Designing a minibinder against a Microbulbifer tetratricopeptide repeat protein

Target, a tetratricopeptide repeat protein from Microbulbifer: MLAENYHQKVLNEMREGSSVSPDWLAIQMNNLASAKNLNNKSDEARVLLTQAYEILSTKEQSDDGDIVLIESNLARTEELLENYERSELLYRSSLERKLKIEDARLSFIAADLAGIARMLARKNKMDEAMGFHLKAKDMYAKSLGVNSLQWQRRVKLFEAIMNTQGNNK

Starting binder: PETPEEKRARRSDTGARLLFAVDQNRTLMKAAGNKSKAIARILDEAASFARNINSLSDDQYADAKSHRFFALSQLDLELIFLDQ

Predicted starting complex, target first:
Amino acid sequence: MLAENYHQKVLNEMREGSSVSPDWLAIQMNNLASAKNLNNKSDEARVLLTQAYEILSTKEQSDDGDIVLIESNLARTEELLENYERSELLYRSSLERKLKIEDARLSFIAADLAGIARMLARKNKMDEAMGFHLKAKDMYAKSLGVNSLQWQRRVKLFEAIMNTQGNNK
Amino acid sequence: PETPEEKRARRSDTGARLLFAVDQNRTLMKAAGNKSKAIARILDEAASFARNINSLSDDQYADAKSHRFFALSQLDLELIFLDQ
């Protein structure tokens, strides 16, 4: 709400400027998309992120950091829209890029692992899902801690999927 | 092939983008009343990388590239705001 209005205003100003690089525009589109996801506008967020991804993916030696940010956000957006196959592909692509970057924050890597775990659980691949979930837990333990809101929220999301799939029965 | 001058200009633009993203996140944290020290440190590290970006060798830049993820990860920051 507040964040959406702020990012929309910045994006409008960038589009009116003739000298703004495509990279700046794509990152601002990503920021607006994150705010739209919070406001239950994930269909609008997907449009923005798809455009941002296209802008960045056409550069041969683009900065992988920008692409990873877009891919992670698009993966979450597709998850919110219940497009689980595409969401998994995007989480895995983001993870692969992050693993090539030395000193990438463990919590950012762990977020993709947690996303993959959720998508595997949606596909009823519970052994694989648990494997990724436990890898994500280990990385949160080594970074933000297992009592962090970030990990606890991801635990709640994973458990909700596990309960609806009924494999505990 | 990119000339040395074109590389320096590109890295300067990258640094400016990171500083802008850091300032955006700081503004939103303040507006949300979020006082997370862990997030503040991530943003401070990204700002330091951005301010020193042209003093890095190619090897140092490749090694430090990960700092960009810290400043531009809006997804995790917005989850933190939701869970407060």
């Amino acid at each position: 709400m507040l964040a959406e209005n702020y990012h929309q205003k910045v994006l409008n100003e960038m589009r009116e400027g003739s000298s703004v690089s495509p990279d700046w525009l794509a990152i601002q589109m990503n920021n607006l998309a994150s705010a739209k996801n919070l406001n239950n506008k994930s269909d609008e967020a997907r449009v923005l992120l798809t455009q941002a991804y296209e802008i960045l993916s056409t550069k041969e030696q683009s900065d992988d950091g920008d692409i990873v940010l877009i891919e992670s956000n698009l993966a979450r957006t597709e998850e919110l829209l219940e497009n689980y196959e595409r969401s998994e592909l995007l989480y895995r692509s983001s993870l692969e890029r992050k693993l090539k970057i030395e000193d990438a924050r463990l919590s950012f890597i762990a977020a993709d692992l947690a996303g993959i775990a959720r998508m595997l659980a949606r596909k009823n691949k519970m052994d694989e899902a648990m494997g990724f979930h436990l890898k994500a837990k280990d990385m949160y333990a080594k970074s933000l801690g297992v009592n962090s809101l970030q990990w606890q929220r991801r635990v709640k999301l994973f458990e909700a999927i596990m309960n609806t799939q009924g494999n505990n029965k | 092939p990119e000339t040395p001058e074109e590389k320096r200009a590109r890295r300067s633009d990258t640094g400016a983008r990171l500083l802008f993203a850091v300032d955006q996140n700081r503004t939103l944290m303040k507006a949300a009343g979020n006082k997370s020290k862990a997030i503040a440190r991530i943003l401070d590290e990204a700002a330091s990388f951005a301010r020193n970006i042209n003093s890095l060798s190619d090897d140092q830049y490749a090694d430090a590239k990960s700092h960009r993820f810290f400043a531009l990860s809006q997804l995790d920051l917005e989850l933190i705001f939701l869970d407060q």

All structures and binding outcomes here were predicted by computer, not measured.

1. S66D/F69Y changed helix 3 of the starting binder, which had no reliable pose to assign contacts from. Predicted binding was stronger, and this variant became the parent sequence, the baseline kept until another improved on it. Binder D66 lay against target R105 and hydrogen-bonded to S107, while Y69 met target L69 and F108. An acid beside arginine and a ring among hydrophobic residues both plausibly helped.

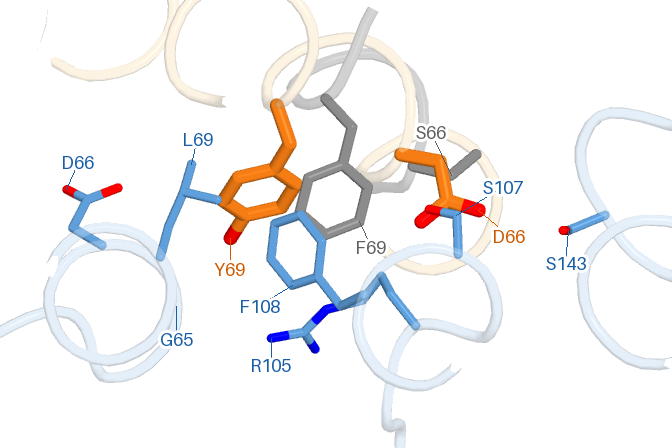
F69Y/S66D near target L69, R105, S107 and F108, with the old binder overlaid on the new pose (old side chains gray, new orange, target residues blue). Here and below, any dashes link polar atoms that lie close in one sampled model; the description keeps to bonds found in a majority of the models.

2. A38E/R68F/L72N/F81Y altered binder residues that touched, respectively, target L149, D63 (barely), I27/L69/N30/N73 and A3/L38. Predicted binding was much stronger, making this the new parent sequence. Binder E38 stayed on target L149, F68 covered I27, N72 added a hydrogen bond to N31, and Y81 added one to H7 and reached A35. Elsewhere, binder D59 and D63 engaged target R105 and F70 met Q150, while Q24, A31 and K65 lost contacts. Hydrophobic packing and new polar bonds probably contributed, though no edit was isolated.

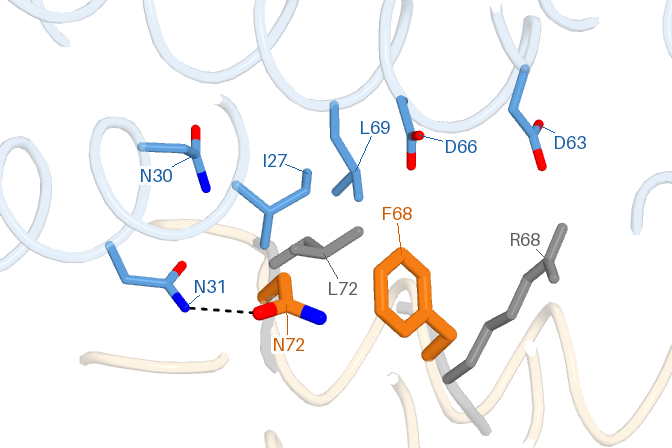
L72N/R68F near target I27, N30, N31 and L69.

3. L28D/F68R replaced binder L28, which rested on target A3, Y6 and H7, and F68, which covered target I27. Predicted binding was far weaker, and no reliable pose emerged. Both edits put charge on largely nonpolar surfaces, a likely cause.

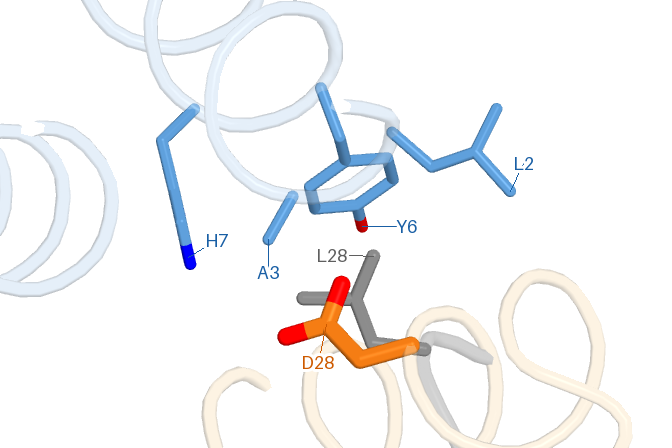
L28D overlaid on the parent's pose, near target A3, Y6 and H7.

4. Q24M/D63E/F68Y/Y81F involved binder contacts with target Y6/Q28, R105, I27 and A3/H7/A35/L38, respectively. The variant was predicted to bind much more weakly. Binder M24 packed more widely but lost the hydrogen bond to target Q28, E63 only grazed R105, Y68 left I27 to bond with target D66, and F81 lost H7 and A35. The extra packing apparently could not offset these losses.

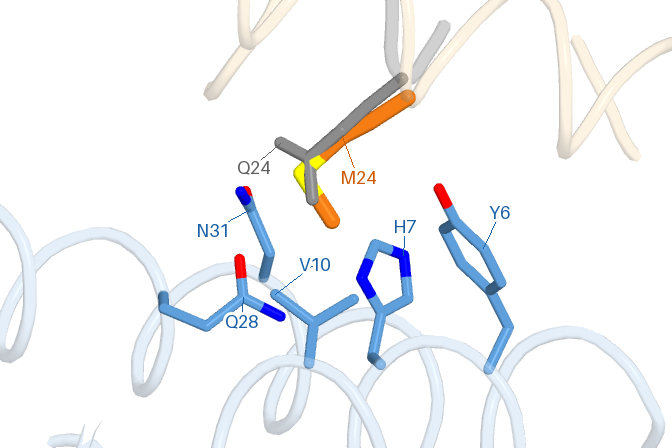
Q24M near target Y6, H7, V10 and Q28.

5. In R17M/E38Q/F70N/Y81D, binder R17 had lain on target W24 and paired with target D66, E38 had touched L149, F70 had touched Q150, and Y81 had met A3, H7, A35 and L38. Predicted binding fell sharply, leaving no trustworthy pose. Removing a salt bridge and two aromatic rings together may explain it.

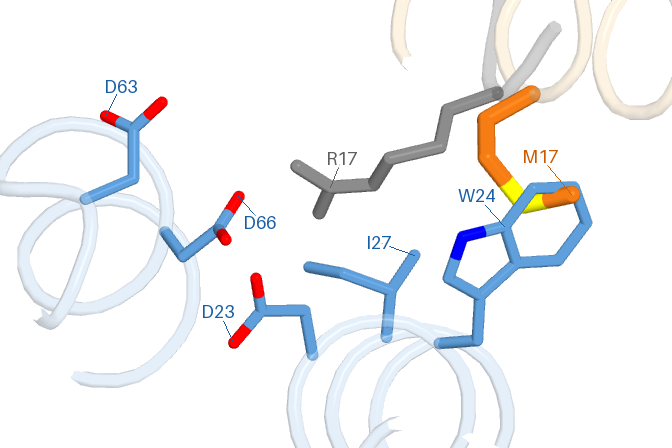
R17M overlaid on the parent's pose, near target W24 and D66.

6. F20Y/F68V changed two binder phenylalanines, F20 against target V10, M14 and W24, and F68 against target I27. Much weaker binding was predicted, without a dependable pose. A hydroxyl may suit the first hydrophobic patch poorly, and valine may be too short for the second.

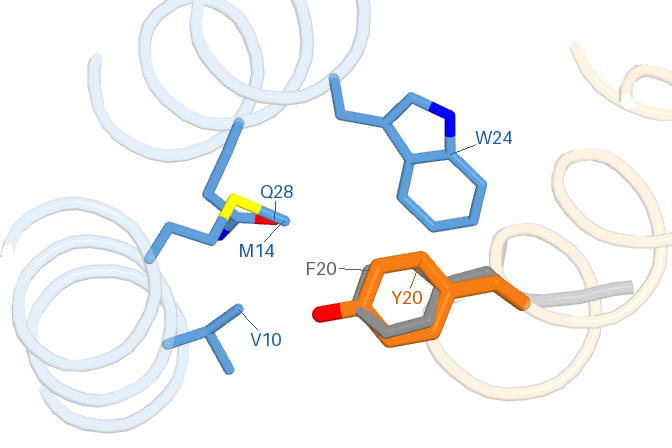
F20Y overlaid on the parent's pose, near target V10, M14 and W24.

7. F20L/D63Q edited the ring on target V10, M14 and W24 and a binder acid paired with target R105. Predicted binding was again far weaker. Binder L20 reached only target W24, Q63 hardly touched R105, and N72 lost I27. Leucine seemed too small to span the patch, and neutral glutamine cannot form a salt bridge.

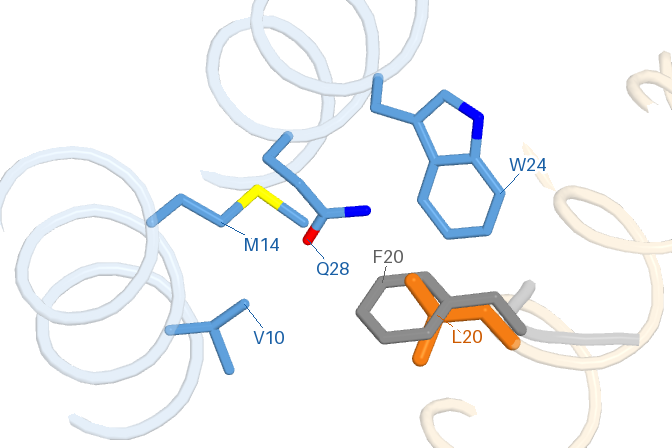
F20L near target V10, M14 and W24.

8. L75D/Y81F changed helix 4, where binder L75 lay against target R76, R154 and L157 and Y81 bonded to target H7. Predicted binding weakened greatly, and the binder docked differently. Its D75 formed a salt bridge with target R154 but left R76 and L157, while F81 kept only L38. Arginines have long nonpolar stems, so a neighbouring leucine may serve better than an acid.

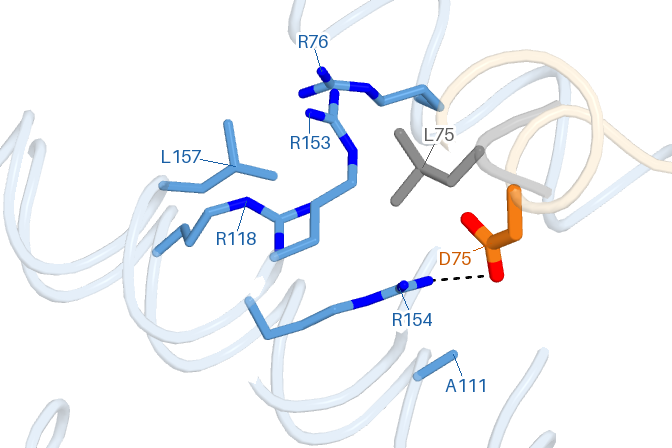
L75D near target R76, R154 and L157.

9. D13E/L28K/A62E/L75M began with binder D13 hydrogen-bonded to target W24 near the like-charged D23. Binder L28 lay on target A3/Y6/H7, A62 grazed D103/R105, and L75 met R76/R154/L157. The prediction was for far weaker binding, with no credible pose. Charge at position 28 was again a suspect, though any of the edits could have contributed.

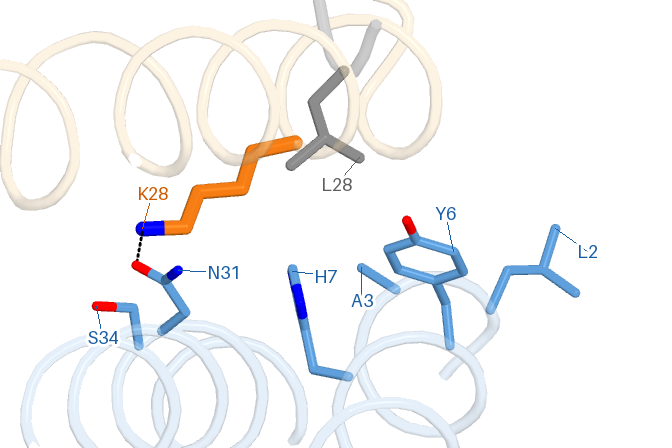
L28K near target A3, Y6 and H7.

10. K65R/Y69M/L75E/E78M changed binder K65, which had no steady contact, Y69 on target G65/L69/F108, L75 on R76/R154/L157, and E78, which touched L38 and paired with R76 and R153. Predicted binding was much weaker, and the pose shifted. Binder E75 took over those salt bridges, M78 packed around target A35 and L38, and M69 lost G65. Binder R65 approached target R105, which lost its bonds to binder D59 and D63. Repulsion there and the displaced pose probably outweighed the new packing.

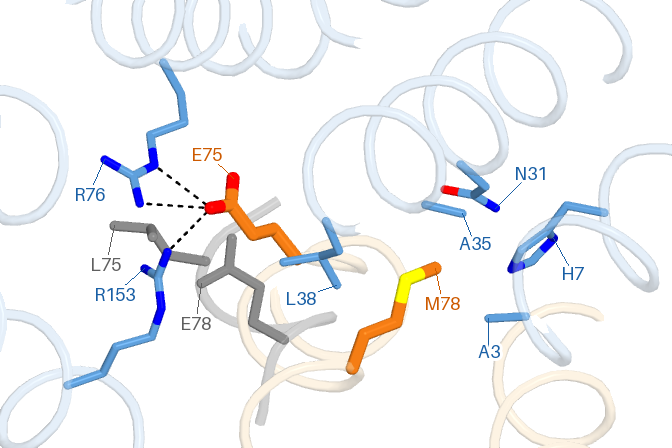
E78M/L75E near target A35, L38, R76 and R153.

11. F20K/L28D/D59G/D76E replaced two hydrophobic binder residues, on target V10/M14/W24 and A3/Y6/H7, and two acids paired with target R105 and R154. Far weaker binding was predicted, and no pose was reliable. Two charges on nonpolar patches and the removal of an acid offered several likely causes.

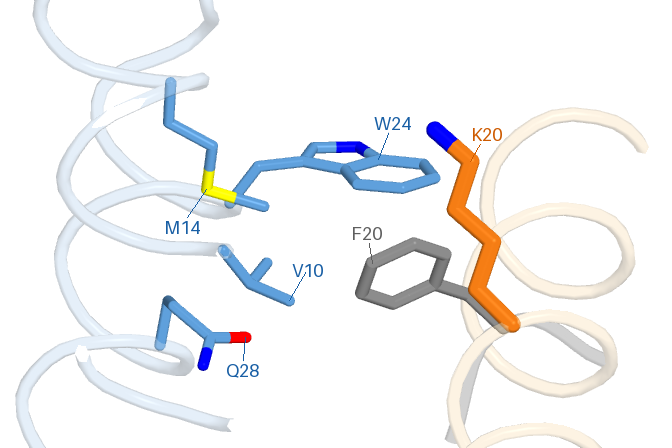
F20K overlaid on the parent's pose, near target V10, M14 and W24.

12. R17I/Y81F edited binder R17, on target W24 and D66, and Y81, on target A3, H7, A35 and L38. Predicted binding dropped steeply, with a different docking arrangement. Binder I17 now touched target E13 and M14, and F81 touched L149. The lost salt bridge and hydrogen bond may have helped fix the binder's orientation.

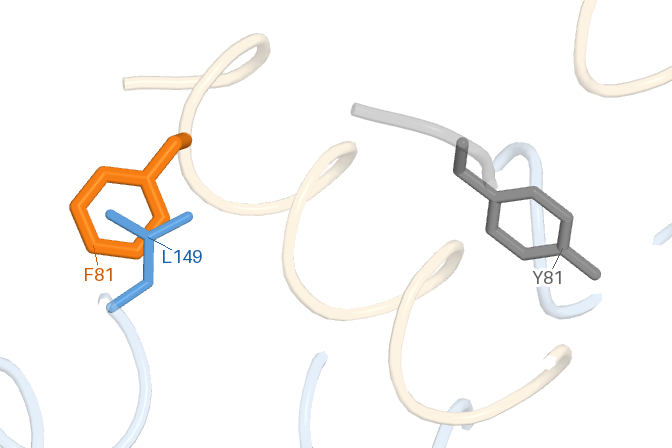
Y81F near target L149, with the old binder overlaid on the new pose.

13. A16K/L79F enlarged binder A16, against target W24, and L79, against target L149, Q150 and R153. Predicted binding was essentially unchanged, so the parent sequence stayed. Binder K16 still met target W24, and F79 kept L149 and R153. Both sites seemed to tolerate these larger side chains without benefit.

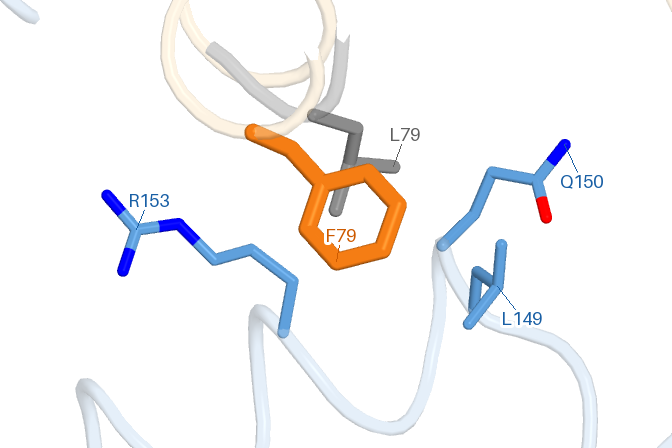
L79F near target L149, Q150 and R153.

14. In N25M/D59E/A62L/Y81L, binder N25 had no steady contact, D59 paired with target R105, A62 grazed D103/R105, and Y81 met A3/H7/A35/L38. Predicted binding was weaker. Binder M25 remained free, L62 met target D103, and L81 retained only L38. Binder E59 kept a backbone hydrogen bond to target R105 but no salt bridge, and D76 lost its bridge to R154. New contacts from binder Q24 and L77 apparently did not compensate.

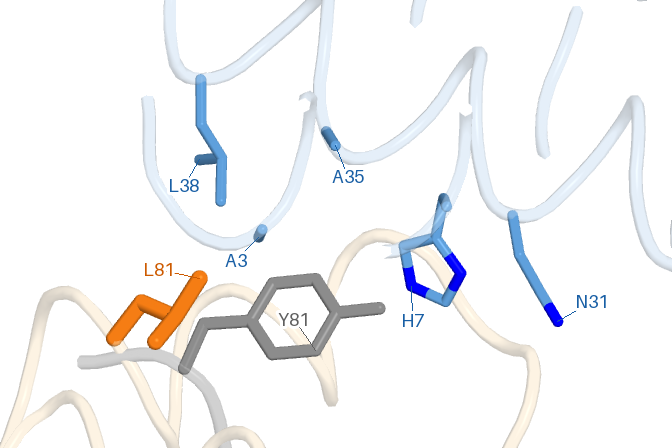
Y81L near target A3, H7, A35 and L38.

15. D63W/Q74Y replaced a binder acid paired with target R105 and a glutamine that hydrogen-bonded to target S34, N37 and N73 and touched R76. The variant's predicted binding was far weaker. Binder W63 found no steady partner, while Y74 reached target L80 but made none of those hydrogen bonds. Bulk seemed a poor substitute for matched polar groups.

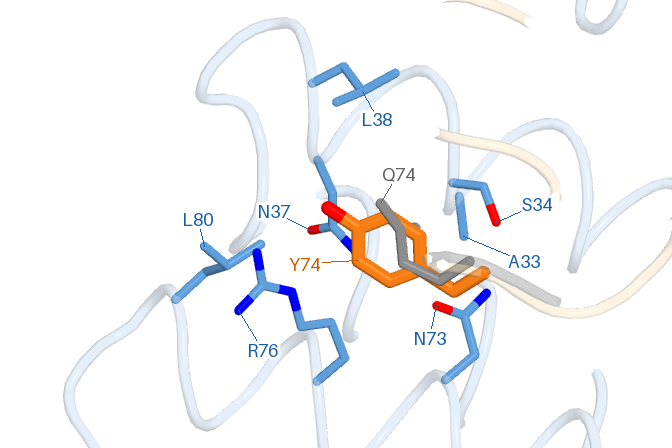
Q74Y near target S34, N37, N73, R76 and L80.

16. A16L/D76E lengthened binder A16, beside target W24, and D76, paired with target R154. Predicted binding was much weaker, with no dependable pose. The contacts did not explain why, although branched leucine might crowd a site that accepted flexible lysine, or glutamate might misplace the charge.

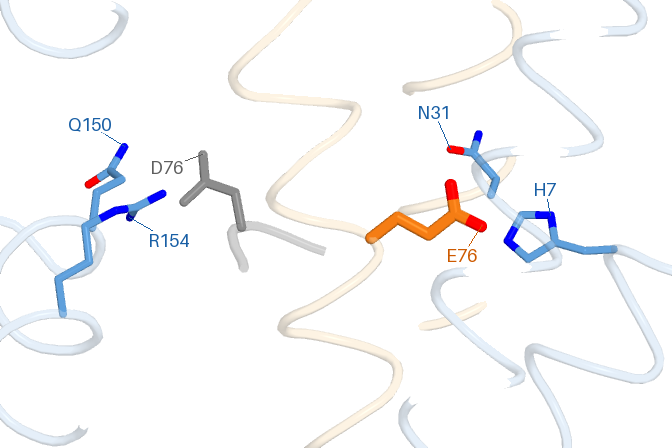
D76E overlaid on the parent's pose, near target Q150 and R154.

The best design overall was variant 2, carrying A38E/S66D/R68F/F69Y/L72N/F81Y. It had a confidently modelled interface and far stronger predicted binding than the start.

Final binder: PETPEEKRARRSDTGARLLFAVDQNRTLMKAAGNKSKEIARILDEAASFARNINSLSDDQYADAKDHFYFANSQLDLELIYLDQ

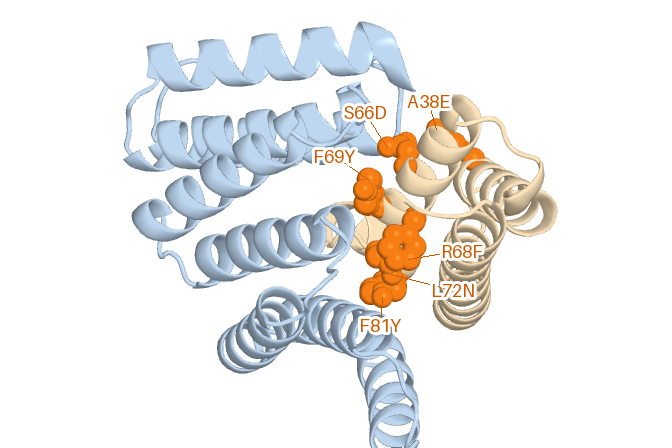
The final complex, with the target pale blue, the binder pale orange and side chains differing from the start as orange spheres.

Every variant combined edits, so preferences at single positions remain inferences. The predictions favored hydrophobic binder side chains on the target's nonpolar patches: F20 on V10/M14/W24, L28 on A3/Y6/H7, F68 on I27, Y69 on L69/F108 and L75 on L157 and the neighbouring arginines. They also favored matched charges, with binder D59 and D63 at target R105, D76 at R154, E78 at R76/R153, and R17 at target D66. Binder N72 and Q74 supplied amides for the target's polar stretch around N30 to N37, while Y81 combined ring packing with a hydrogen bond to target H7.

The predictions argued against putting charge on the hydrophobic patches, shrinking or hydroxylating F20 and F68, replacing Y81, or trading hydrogen bonds for bulk. Even lengthening an interface aspartate to glutamate appeared only in variants predicted to bind more weakly.